# Matching a greasy patch and its charged rim on a response regulator

The target is a response regulator from Chloroflexota, a member of a family that relays signals in bacteria. The site poses a mixed chemical problem: a greasy patch that rewards water-avoiding side chains sits beside lysines, arginines and polar groups that need partners of their own. A binder must cover the first without leaving the second unanswered. The binder here is an antibody Fv, with heavy-chain residues marked H: and light-chain residues marked L:, numbered sequentially along each chain. Structures and outcomes alike are computed, so every statement about binding is a prediction, not a measurement.

Target sequence: MADAIMIVDDDRDFRTTLHEISQDEGWGVVSTEDGYQAIQLASMSPFDLVFMDIRMPGIDGVETFLKIKETLPECMVVMMTGHADQSLIKKALREGAITCLRKPVSIEQVLEIASKALPQR

Starting design: VH: QVQLVESGGGLVKPGGSLRLSCAASGFLIVFHDFTWIRQAPGQGLEWVSYISTDGGTIYYADSVKGRFTISRDNAKNSLFLQMNSLRVEDTAVYYCARGIYQGTLDVWGQGTTVTVSS VL: DIQMTQSPSSLSASVGDRVTITCRASQSIEDDLNWYQQKPGKAPKLLIYAADYLASGVPSRFSGSGSGTDFTLTISSLQPEDFATYYCQQDEDPEHVTFGQGTRLEIK

Co-folded model of the target and the binder:
């Protein structure tokens, strides 16, 4: 897998579906529901693109992003936001997240972003 | 350098059509939503149209509904505004602006002038 | 539509003055308010978003405050380059985003 995508989201069906479709497109995809695990994965493997749930149990997506950025400063991070996340959205944008997408984020949207943002094969 | 450049403005008679383009450089539009804003001579800013990152959500100002069509081409890294049935009151500088969250517009082009005159 | 009303419509001030511009929304917009600066012949530039967050590269003399319906842009020590027209803009309603009518700031 020449490209690596990480998906950090607590919706199992979303993760599973995106994982299967992304493998069919030929991308290396890793998924997790846990921000601490996401940090660990980022320390062990290079990722080019991360889709990150901004609100998670324990460590939030912004803190997770900052830790991943220490290891992968070139990694592109897109936050996925829900209702009433405005303080985290503001912090994410200030800290250099590419953008925040309002949930629900469709599988088609994720795939189009990946196809345009990752190097062509 | 992050930049938006509008083009396609000009002089057109009432009832005519123009197609505005907005070319992005220094970033990929696939990550962002976009908004067209216009400013008539000596007047304030007027929101015209919005398009979401995936193009699935589109809004228009009441003054342009049914006459204007916003679109995006992520492969060409460009946005468009098709303007039909133009009226004298559509005379303005038209700006393309990048959104970072809904209607927060952090990058603006320098604008392209549309003049609708008999 | 959510109406945005700015006050004053114009003002003159001296270099070094503290300047306050207000914006009122016709209904609550929480903190979904942005401020823009437009110099003559130029495109608008984002100054403040989400009521009180300073945009990248904006001098710290600019600040925003307020929530709900009443918002304020403050320039703590006016500089010659701050001559411009200032607009507030709500983005609570993405279907009908609206701008205030503008406040023209002249520097003596």
């Amino acid at each position: 897998m020449a490209d690596a995508i990480m998906i950090v989201d607590d919706d199992r069906d979303f993760r599973t579906t995106l994982h299967e479709i992304s493998q069919d497109e030929g991308w290396g995809v890793v998924s997790t529901e846990d921000g601490y695990q996401a940090i660990q994965l980022a320390s062990m493997s290079p990722f080019d693109l991360v889709f990150m749930d901004i609100r998670m149990p324990g460590i939030d997506g912004v803190e997770t992003f900052l830790k991943i950025k220490e290891t992968l400063p070139e990694c592109m991070v897109v936050m996925m936001t829900g209702h009433a996340d405005q303080s985290l959205i503001k912090k994410a944008l200030r800290e250099g997240a590419i953008t925040c997408l309002r949930k629900p984020v469709s599988i088609e949207q994720v795939l189009e972003i990946a196809s345009k943002a990752l190097p062509q094969r | 350098q992050v930049q938006l450049v509008e083009s396609g403005g000009g002089l057109v008679k009432p009832g005519g059509s123009l197609r505005l383009s907005c070319a992005a450089s220094g970033f990929l539009i696939v990550f962002h939503d976009f908004t067209w804003i216009r400013q008539a001579p000596g007047q304030g800013l007027e929101w015209v149209s919005y398009i979401s990152t995936d193009g699935g959500t589109i809004y228009y100002a009441d003054s342009v509904k049914g006459r204007f069509t916003i679109s995006r081409d992520n492969a060409k890294n460009s946005l468009f505004l098709q303007m039909n049935s133009l009226r004298v009151e559509d005379t303005a500088v038209y700006y393309c602006a990048r959104g970072i969250y809904q209607g927060t517009l952090d990058v603006w082009g320098q604008g392209t002038t549309v003049t609708v005159s008999s | 539509d959510i109406q945005m009303t700015q006050s004053p419509s114009s003002l003159s001030a001296s270099v070094g003055d503290r300047v306050t511009i207000t914006c009122r929304a016709s209904q609550s917009i929480e903190d979904d308010l942005n401020w823009y600066q437009q110099k003559p012949g130029k495109a608008p530039k984002l100054l403040i978003y989400a009521a009180d967050y300073l945009a990248s590269g904006v001098p710290s003399r600019f600040s925003g405050s307020g929530s709900g319906t009443d918002f304020t842009l403050t320039i703590s020590s006016l500089q010659p380059e701050d001559f411009a027209t200032y607009y507030c803009q709500q983005d609570e309603d993405p279907e009908h985003v609206t701008f205030g009518q503008g406040t023209r700031l002249e520097i003596k």

In the starting model, the first heavy-chain loop (CDR-H1) covers the greasy patch: H:F31 reaches target M76, V78, I98, I113 and A117, flanked by H:L28 and H:V30. The third loop (CDR-H3) lies near target I89 and T99, and the light chain gathers around target K90. This design is the first baseline. Each later design is compared with the baseline of its moment and replaces it only if predicted to be better.

## H:F31L + L:D31E + L:Y53F

This design combines H:F31L in CDR-H1 with L:D31E and L:Y53F in the light-chain loops. It is less likely to bind, by the model, and the baseline stays. H:F31 fills the greasy patch, L:D31 forms a salt bridge with target K90, and L:Y53 lies against target K90 and R94. The new side chains have no reliable modelled placement. Leucine offers less surface than phenylalanine, which may matter in the patch, but the three effects cannot be separated.

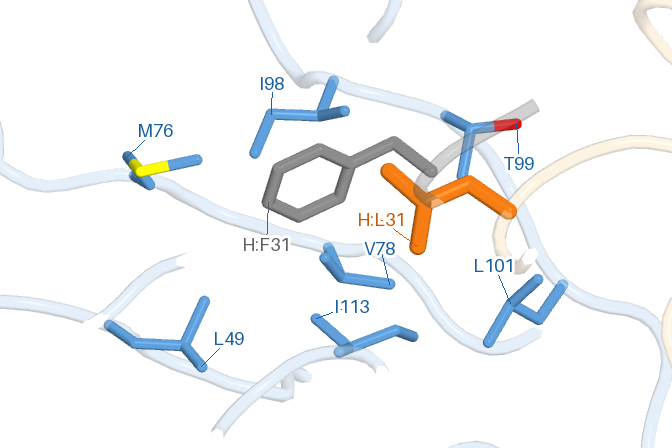
Close-up of H:F31L with target L49, M76, V78, I98, T99, L101 and I113; the old side chain is gray, the new one orange and the target's residues blue. Only one of the repeated predictions is pictured each time, with dashes for its possible hydrogen bonds; the discussion ignores those that don't recur across predictions.

## H:L28F + H:Y101W

Here H:L28F in CDR-H1 joins H:Y101W in CDR-H3. The pair is predicted to bind more weakly than the baseline, which is kept. Before the change, H:L28 contacts target A117 and H:Y101 contacts target I89. Neither replacement settles into a trustworthy pose. Both are bulkier than what they replace, so lack of room is a possible reason, though not one the model shows.

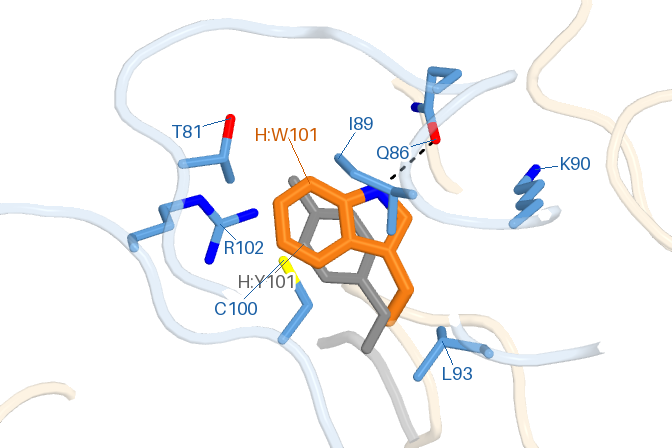
Close-up of H:Y101W with target T81, Q86, I89, K90, L93, C100 and R102.

## H:V30S

A single substitution, H:V30S, changes the middle of CDR-H1. By the model, the design is less likely to bind and is not carried forward. H:V30 nestles against target E112, I113 and K116; the serine's own contacts cannot be read with confidence. Serine is smaller and more polar than valine, which probably suits I113 less well.

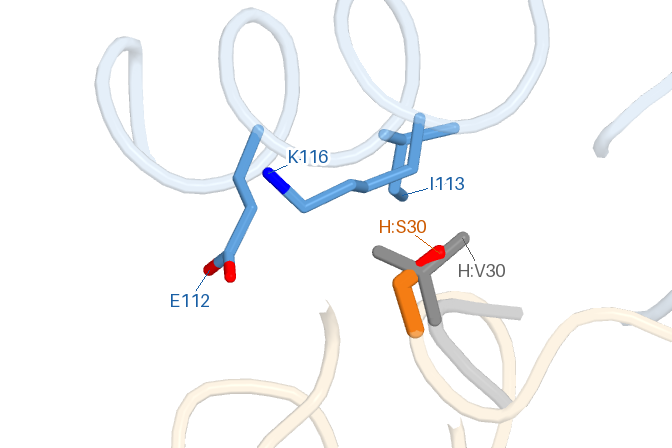
H:V30S laid onto the earlier design's pose, with target E112, I113 and K116.

## H:L28F + H:V30I

This design enlarges two CDR-H1 side chains at once, H:L28F and H:V30I. Weaker binding is predicted, and the baseline remains in place. The original leucine meets target A117, while the valine meets target E112, I113 and K116. Without a dependable pose for either new side chain, the contacts do not explain the result. Extra greasy bulk is evidently not enough to help in this pairing.

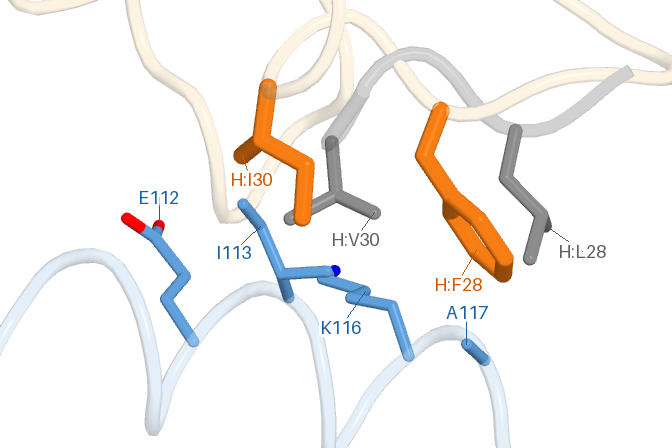
Close-up of H:V30I and H:L28F with target E112, I113, K116 and A117.

## H:Q102E

H:Q102E swaps a neutral side chain in CDR-H3 for an acidic one of similar size. The design is more likely to bind, by the model, and becomes the new baseline. H:Q102 makes only slight contact with target R102, whereas H:E102 forms a salt bridge with it. Opposite charges are the likely reason, and no other substitution clouds the comparison.

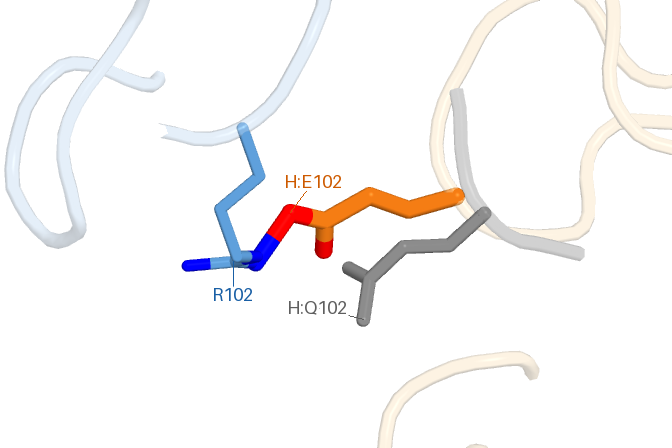
Close-up of H:Q102E with target R102.

## H:D54H + L:D32K

Two acidic residues are replaced together: H:D54H in CDR-H2 and L:D32K in CDR-L1. The design is predicted to bind far more weakly, so the baseline holds. H:D54 contacts target Q109, and L:D32 hydrogen-bonds to target Q86. Both replacements lack a confident placement. A lysine at L:32 may be repelled by nearby target K90, but the share of each substitution is unknown.

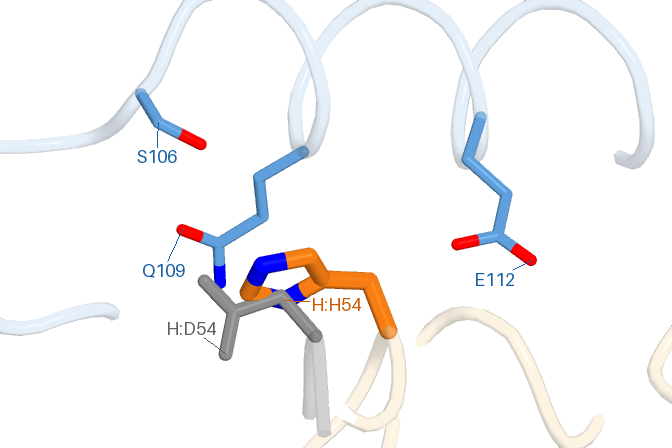
Close-up of H:D54H with target S106, Q109 and E112.

## H:I100L + H:Y101F

Neighboring CDR-H3 residues change here, H:I100L and H:Y101F. The pair is predicted to bind more tightly, and it is carried forward. H:F101 keeps the contacts with target I89 and L93 and adds C100, consistent with losing a polar hydroxyl in greasy surroundings. H:L100 touches target L93 and T99 only lightly, without the backbone hydrogen bond to T99 that H:I100 makes. Elsewhere, H:F31 gains a backbone hydrogen bond to target T99 and packing against it, and H:T53 gains a hydrogen bond to target Q109.

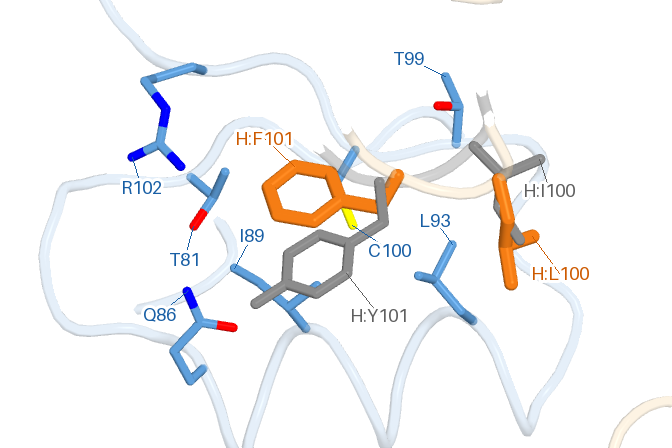
Close-up of H:Y101F and H:I100L with target T81, Q86, I89, L93, T99, C100 and R102.

## H:D54Y + H:F101L + L:Y49W

This design joins H:D54Y in CDR-H2, H:F101L in CDR-H3 and L:Y49W in the light-chain framework. Binding is predicted to be far weaker, and the baseline does not change. The substitutions replace a contact with target Q109 (H:D54), a cluster of target I89, L93 and C100 (H:F101), and a light touch on target K90 and R94 (L:Y49). No new side chain is placed reliably. Leucine's smaller, non-aromatic surface may serve the cluster less well, but the combination hides which change costs most.

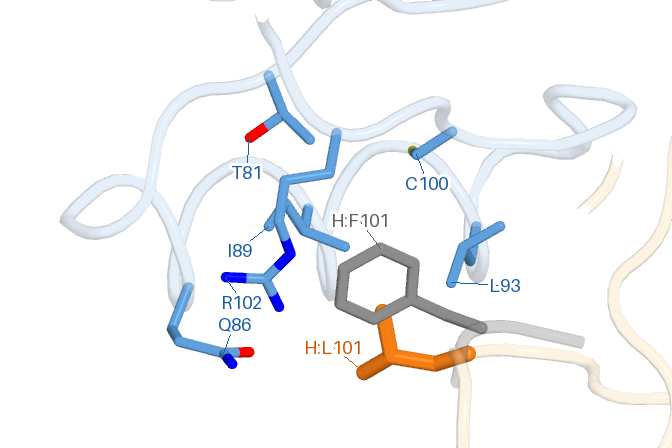
Close-up of H:F101L with target T81, Q86, I89, L93, C100 and R102.

## H:L28H

Only CDR-H1 changes, through H:L28H. The design is less likely to bind, by the model, and is set aside. H:L28 contacts target K116 and A117; H:H28 keeps K116 but loses A117. H:F31 also gives up target V78, and H:T53 its hydrogen bond to target Q109. Histidine's greater polarity is a plausible reason for the poorer match to the alanine.

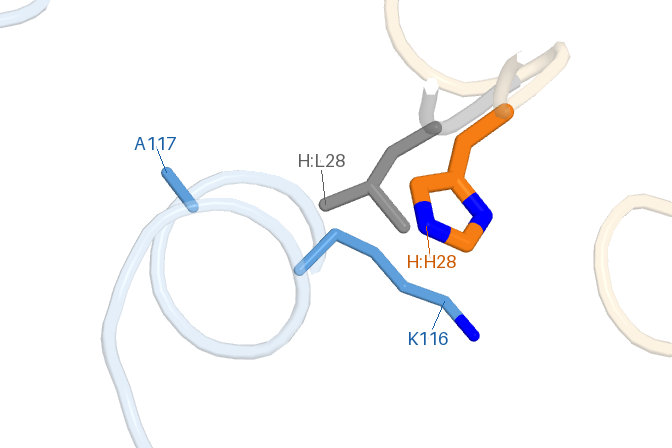
Close-up of H:L28H with target K116 and A117.

## H:H32F

H:H32F replaces a polar ring in CDR-H1 with a greasy one. Tighter binding is predicted, and the design becomes the baseline. The contacts do not explain this: both side chains graze target I98 and T99, and H:F101 even loses its packing on target L93. A less polar ring beside I98 may help, but that is inference.

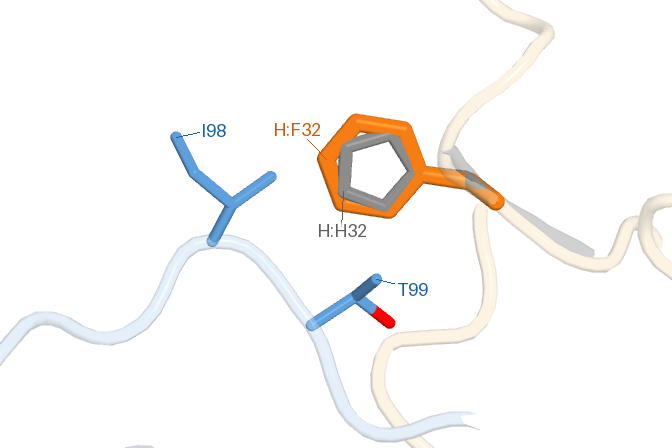
Close-up of H:H32F with target I98 and T99.

## H:L100I + L:D31E + L:Y53F

H:L100I in CDR-H3 is tried with L:D31E and L:Y53F. Predicted binding is about the same, so the baseline is retained. H:I100 preserves both the packing on target L93 and the backbone hydrogen bond to T99, as expected from two greasy side chains of equal size. L:E31 only grazes target K90, where L:D31 has a salt bridge, while L:F53 contacts K90 as well as R94. Other contacts shift in both directions: L:D32 gains a hydrogen bond to target Q86, and H:F31 loses its backbone bond to T99.

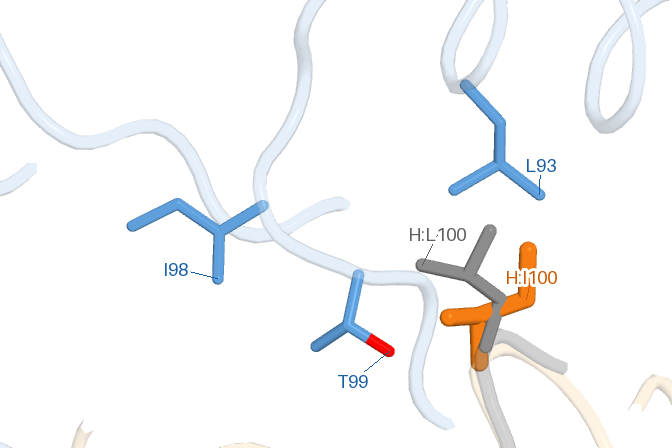
Close-up of H:L100I with target L93, I98 and T99.

## H:T53S + L:D31E + L:Y49W

Three substitutions arrive together: H:T53S in CDR-H2, L:D31E in CDR-L1 and L:Y49W in the framework. The design is more likely to bind, by the model, and is carried forward. H:S53 keeps the hydrogen bond to target Q109 but drops the packing on L101. L:E31 retains the salt bridge with target K90. L:W49 moves from light contact to packing on target K90 and L93, plausibly because its aromatic surface is larger. The gain still belongs to the set, not to any one member.

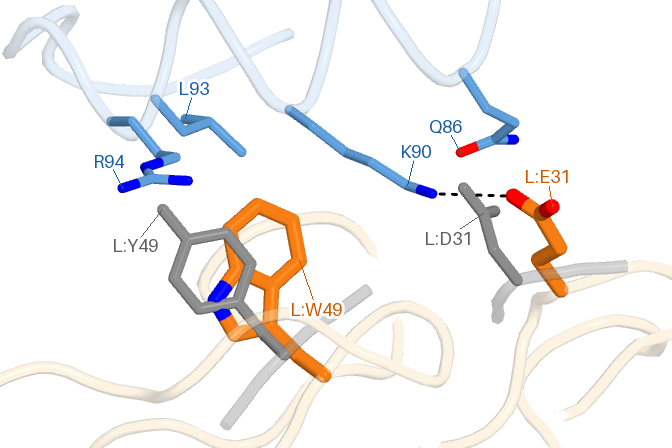
Close-up of L:Y49W and L:D31E with target Q86, K90, L93 and R94.

## H:D33S + L:D32Y

H:D33S in CDR-H1 is paired with L:D32Y in CDR-L1. The pair is predicted to bind more tightly and sets a new baseline. Residue H:33 has no steady target contact before or after. L:D32 merely grazes target Q86, while L:Y32 packs against it, perhaps because tyrosine offers more surface. Any contribution from H:D33S remains unresolved.

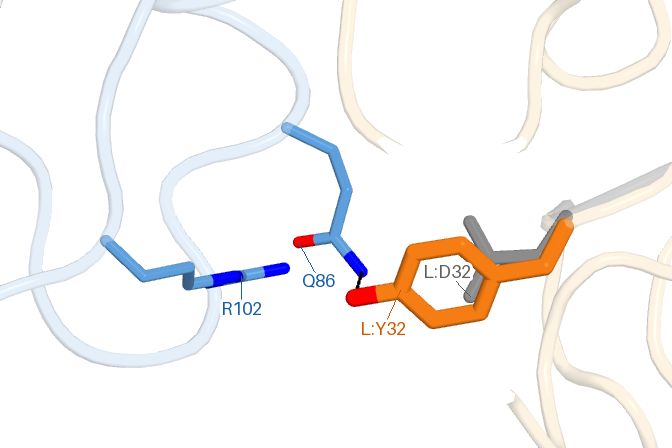
Close-up of L:D32Y with target Q86 and R102.

## H:T104I + L:Y53F

This design carries H:T104I in CDR-H3 and L:Y53F in CDR-L2. By the model it is more likely to bind, and it replaces the baseline. H:104 has no steady target contact in either form. L:F53 keeps the contacts with target K90 and R94, so the lost hydroxyl seems dispensable there. L:E31 gains packing on target Q86, and L:A50 loses a backbone hydrogen bond to K90. These modest shifts do not fully explain the gain.

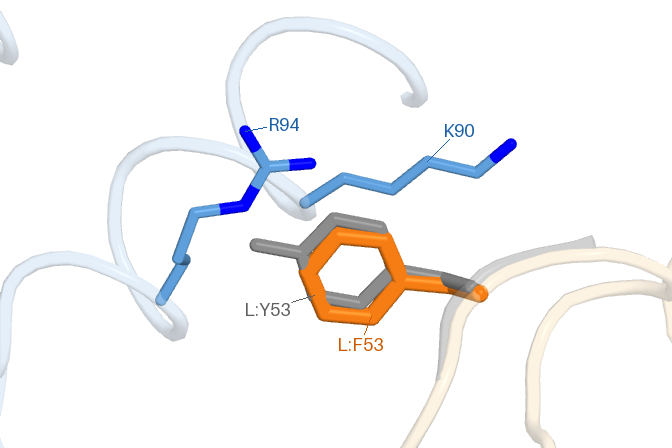
Close-up of L:Y53F with target K90 and R94.

## H:F101I + L:E31D

H:F101I trims a CDR-H3 ring, and L:E31D shortens an acid in CDR-L1. The design is predicted to bind more weakly and is not adopted. H:F101 contacts target T81, I89, C100 and R102; H:I101 holds I89 and C100, picks up L93, and loses T81 and R102. L:D31 keeps the salt bridge with target K90 but not the packing on Q86. Smaller side chains covering less of the target may be the reason, with the two effects unseparated.

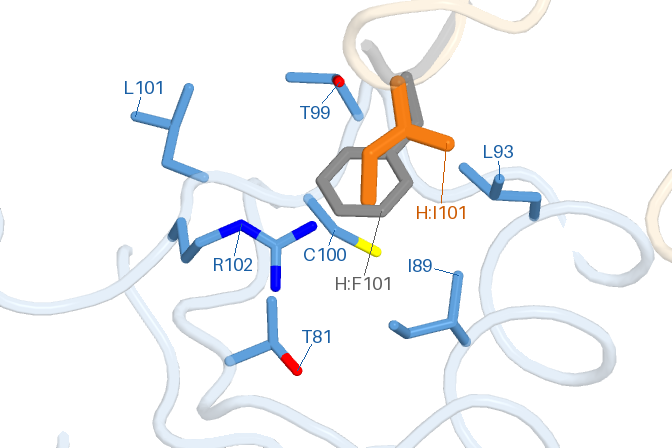
Close-up of H:F101I with target T81, I89, L93, T99, C100, L101 and R102.

## L:W49Y

L:W49Y returns one framework position to its starting residue. Alone, it makes the design less likely to bind, by the model, and the baseline keeps its tryptophan. L:W49 packs on target K90 and L93; L:Y49 grazes these and R94. L:E31 also loses its packing on target Q86. Backbone hydrogen bonds rearrange, with H:F101 gaining one to T99 as H:L100 loses its own. Tyrosine's smaller aromatic surface is a likely factor.

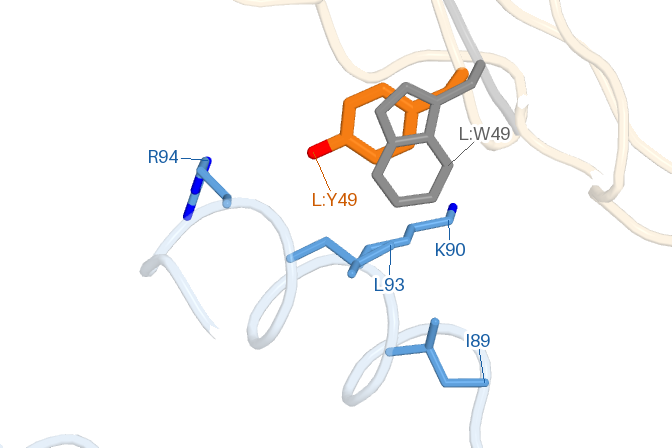
Close-up of L:W49Y with target I89, K90, L93 and R94.

## H:L100Y

H:L100Y places a polar aromatic residue in CDR-H3. Far weaker binding is predicted, and the baseline stands. The tyrosine's side chain hydrogen-bonds to the backbone of target L93 and A97 while still packing on L93. In exchange, the backbone hydrogen bond from H:100 to target T99 disappears, H:F32 loses I98 and T99, and L:E31 loses Q86. The larger side chain probably disturbs its neighbors, at a cost the new bonds do not repay.

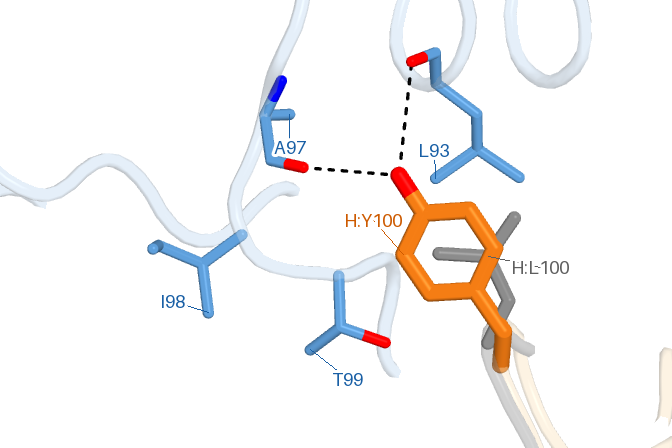
Close-up of H:L100Y with target L93, A97, I98 and T99.

## The final design

The best design overall is the baseline that combines H:H32F, H:D33S, H:T53S, H:I100L, H:Y101F, H:Q102E, H:T104I, L:D31E, L:D32Y, L:Y49W and L:Y53F. It is far more likely to bind than the starting design, by the model.

Final design: VH: QVQLVESGGGLVKPGGSLRLSCAASGFLIVFFSFTWIRQAPGQGLEWVSYISSDGGTIYYADSVKGRFTISRDNAKNSLFLQMNSLRVEDTAVYYCARGLFEGILDVWGQGTTVTVSS VL: DIQMTQSPSSLSASVGDRVTITCRASQSIEEYLNWYQQKPGKAPKLLIWAADFLASGVPSRFSGSGSGTDFTLTISSLQPEDFATYYCQQDEDPEHVTFGQGTRLEIK

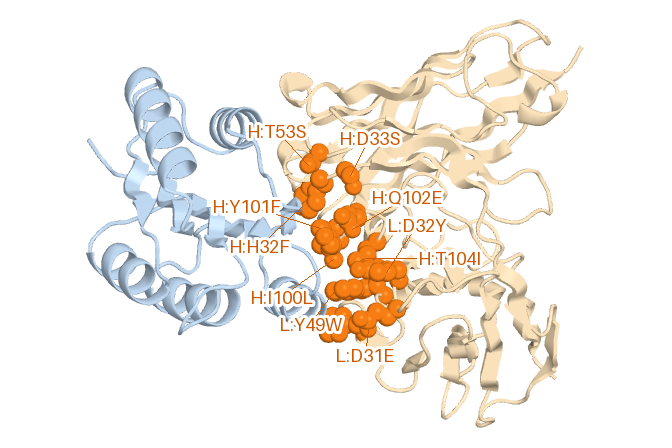
The whole final complex, with the target pale blue, the binder pale orange, and side chains that differ from the start shown as orange spheres.

## What this target wants from a binder

The predictions favor a greasy CDR-H1 against the patch formed by target L49, M76, V78, I98, I113 and A117. H:F31 is its center, although its only replacement, leucine, was tested in company. Leucine at H:28 and valine at H:30 are favored: histidine and serine, respectively, are predicted to be worse on their own, while the larger greasy replacements fail only in combinations. Phenylalanine at H:32 is favored over histidine, for reasons the contacts leave open.

In CDR-H3, H:100 suits a medium-sized greasy residue. Leucine and isoleucine look interchangeable, whereas tyrosine is strongly disfavored. Phenylalanine is the best-supported choice at H:101, since designs with tryptophan, leucine or isoleucine there all fall behind, though never as single changes. An acid at H:102 to pair with target R102 is among the clearest lessons.

Around target K90, the model favors an acid at L:31, tryptophan at L:49 and an aromatic residue at L:53. At L:32, tyrosine appears in a better design and lysine in a far worse one, so adding positive charge here looks risky. In CDR-H2, a small hydroxyl residue at H:53 can hold target Q109. Keeping H:D54 is prudent, since both designs that replace it are predicted to be far weaker, but neither isolates its role.

Overall, the predictions favor greasy side chains of fitting size over the patch, acids facing the lysine and arginine, and broad aromatics beside K90. They advise against polar replacements within the patch, and against assuming that a larger side chain or an extra hydrogen bond will pay for the contacts it displaces.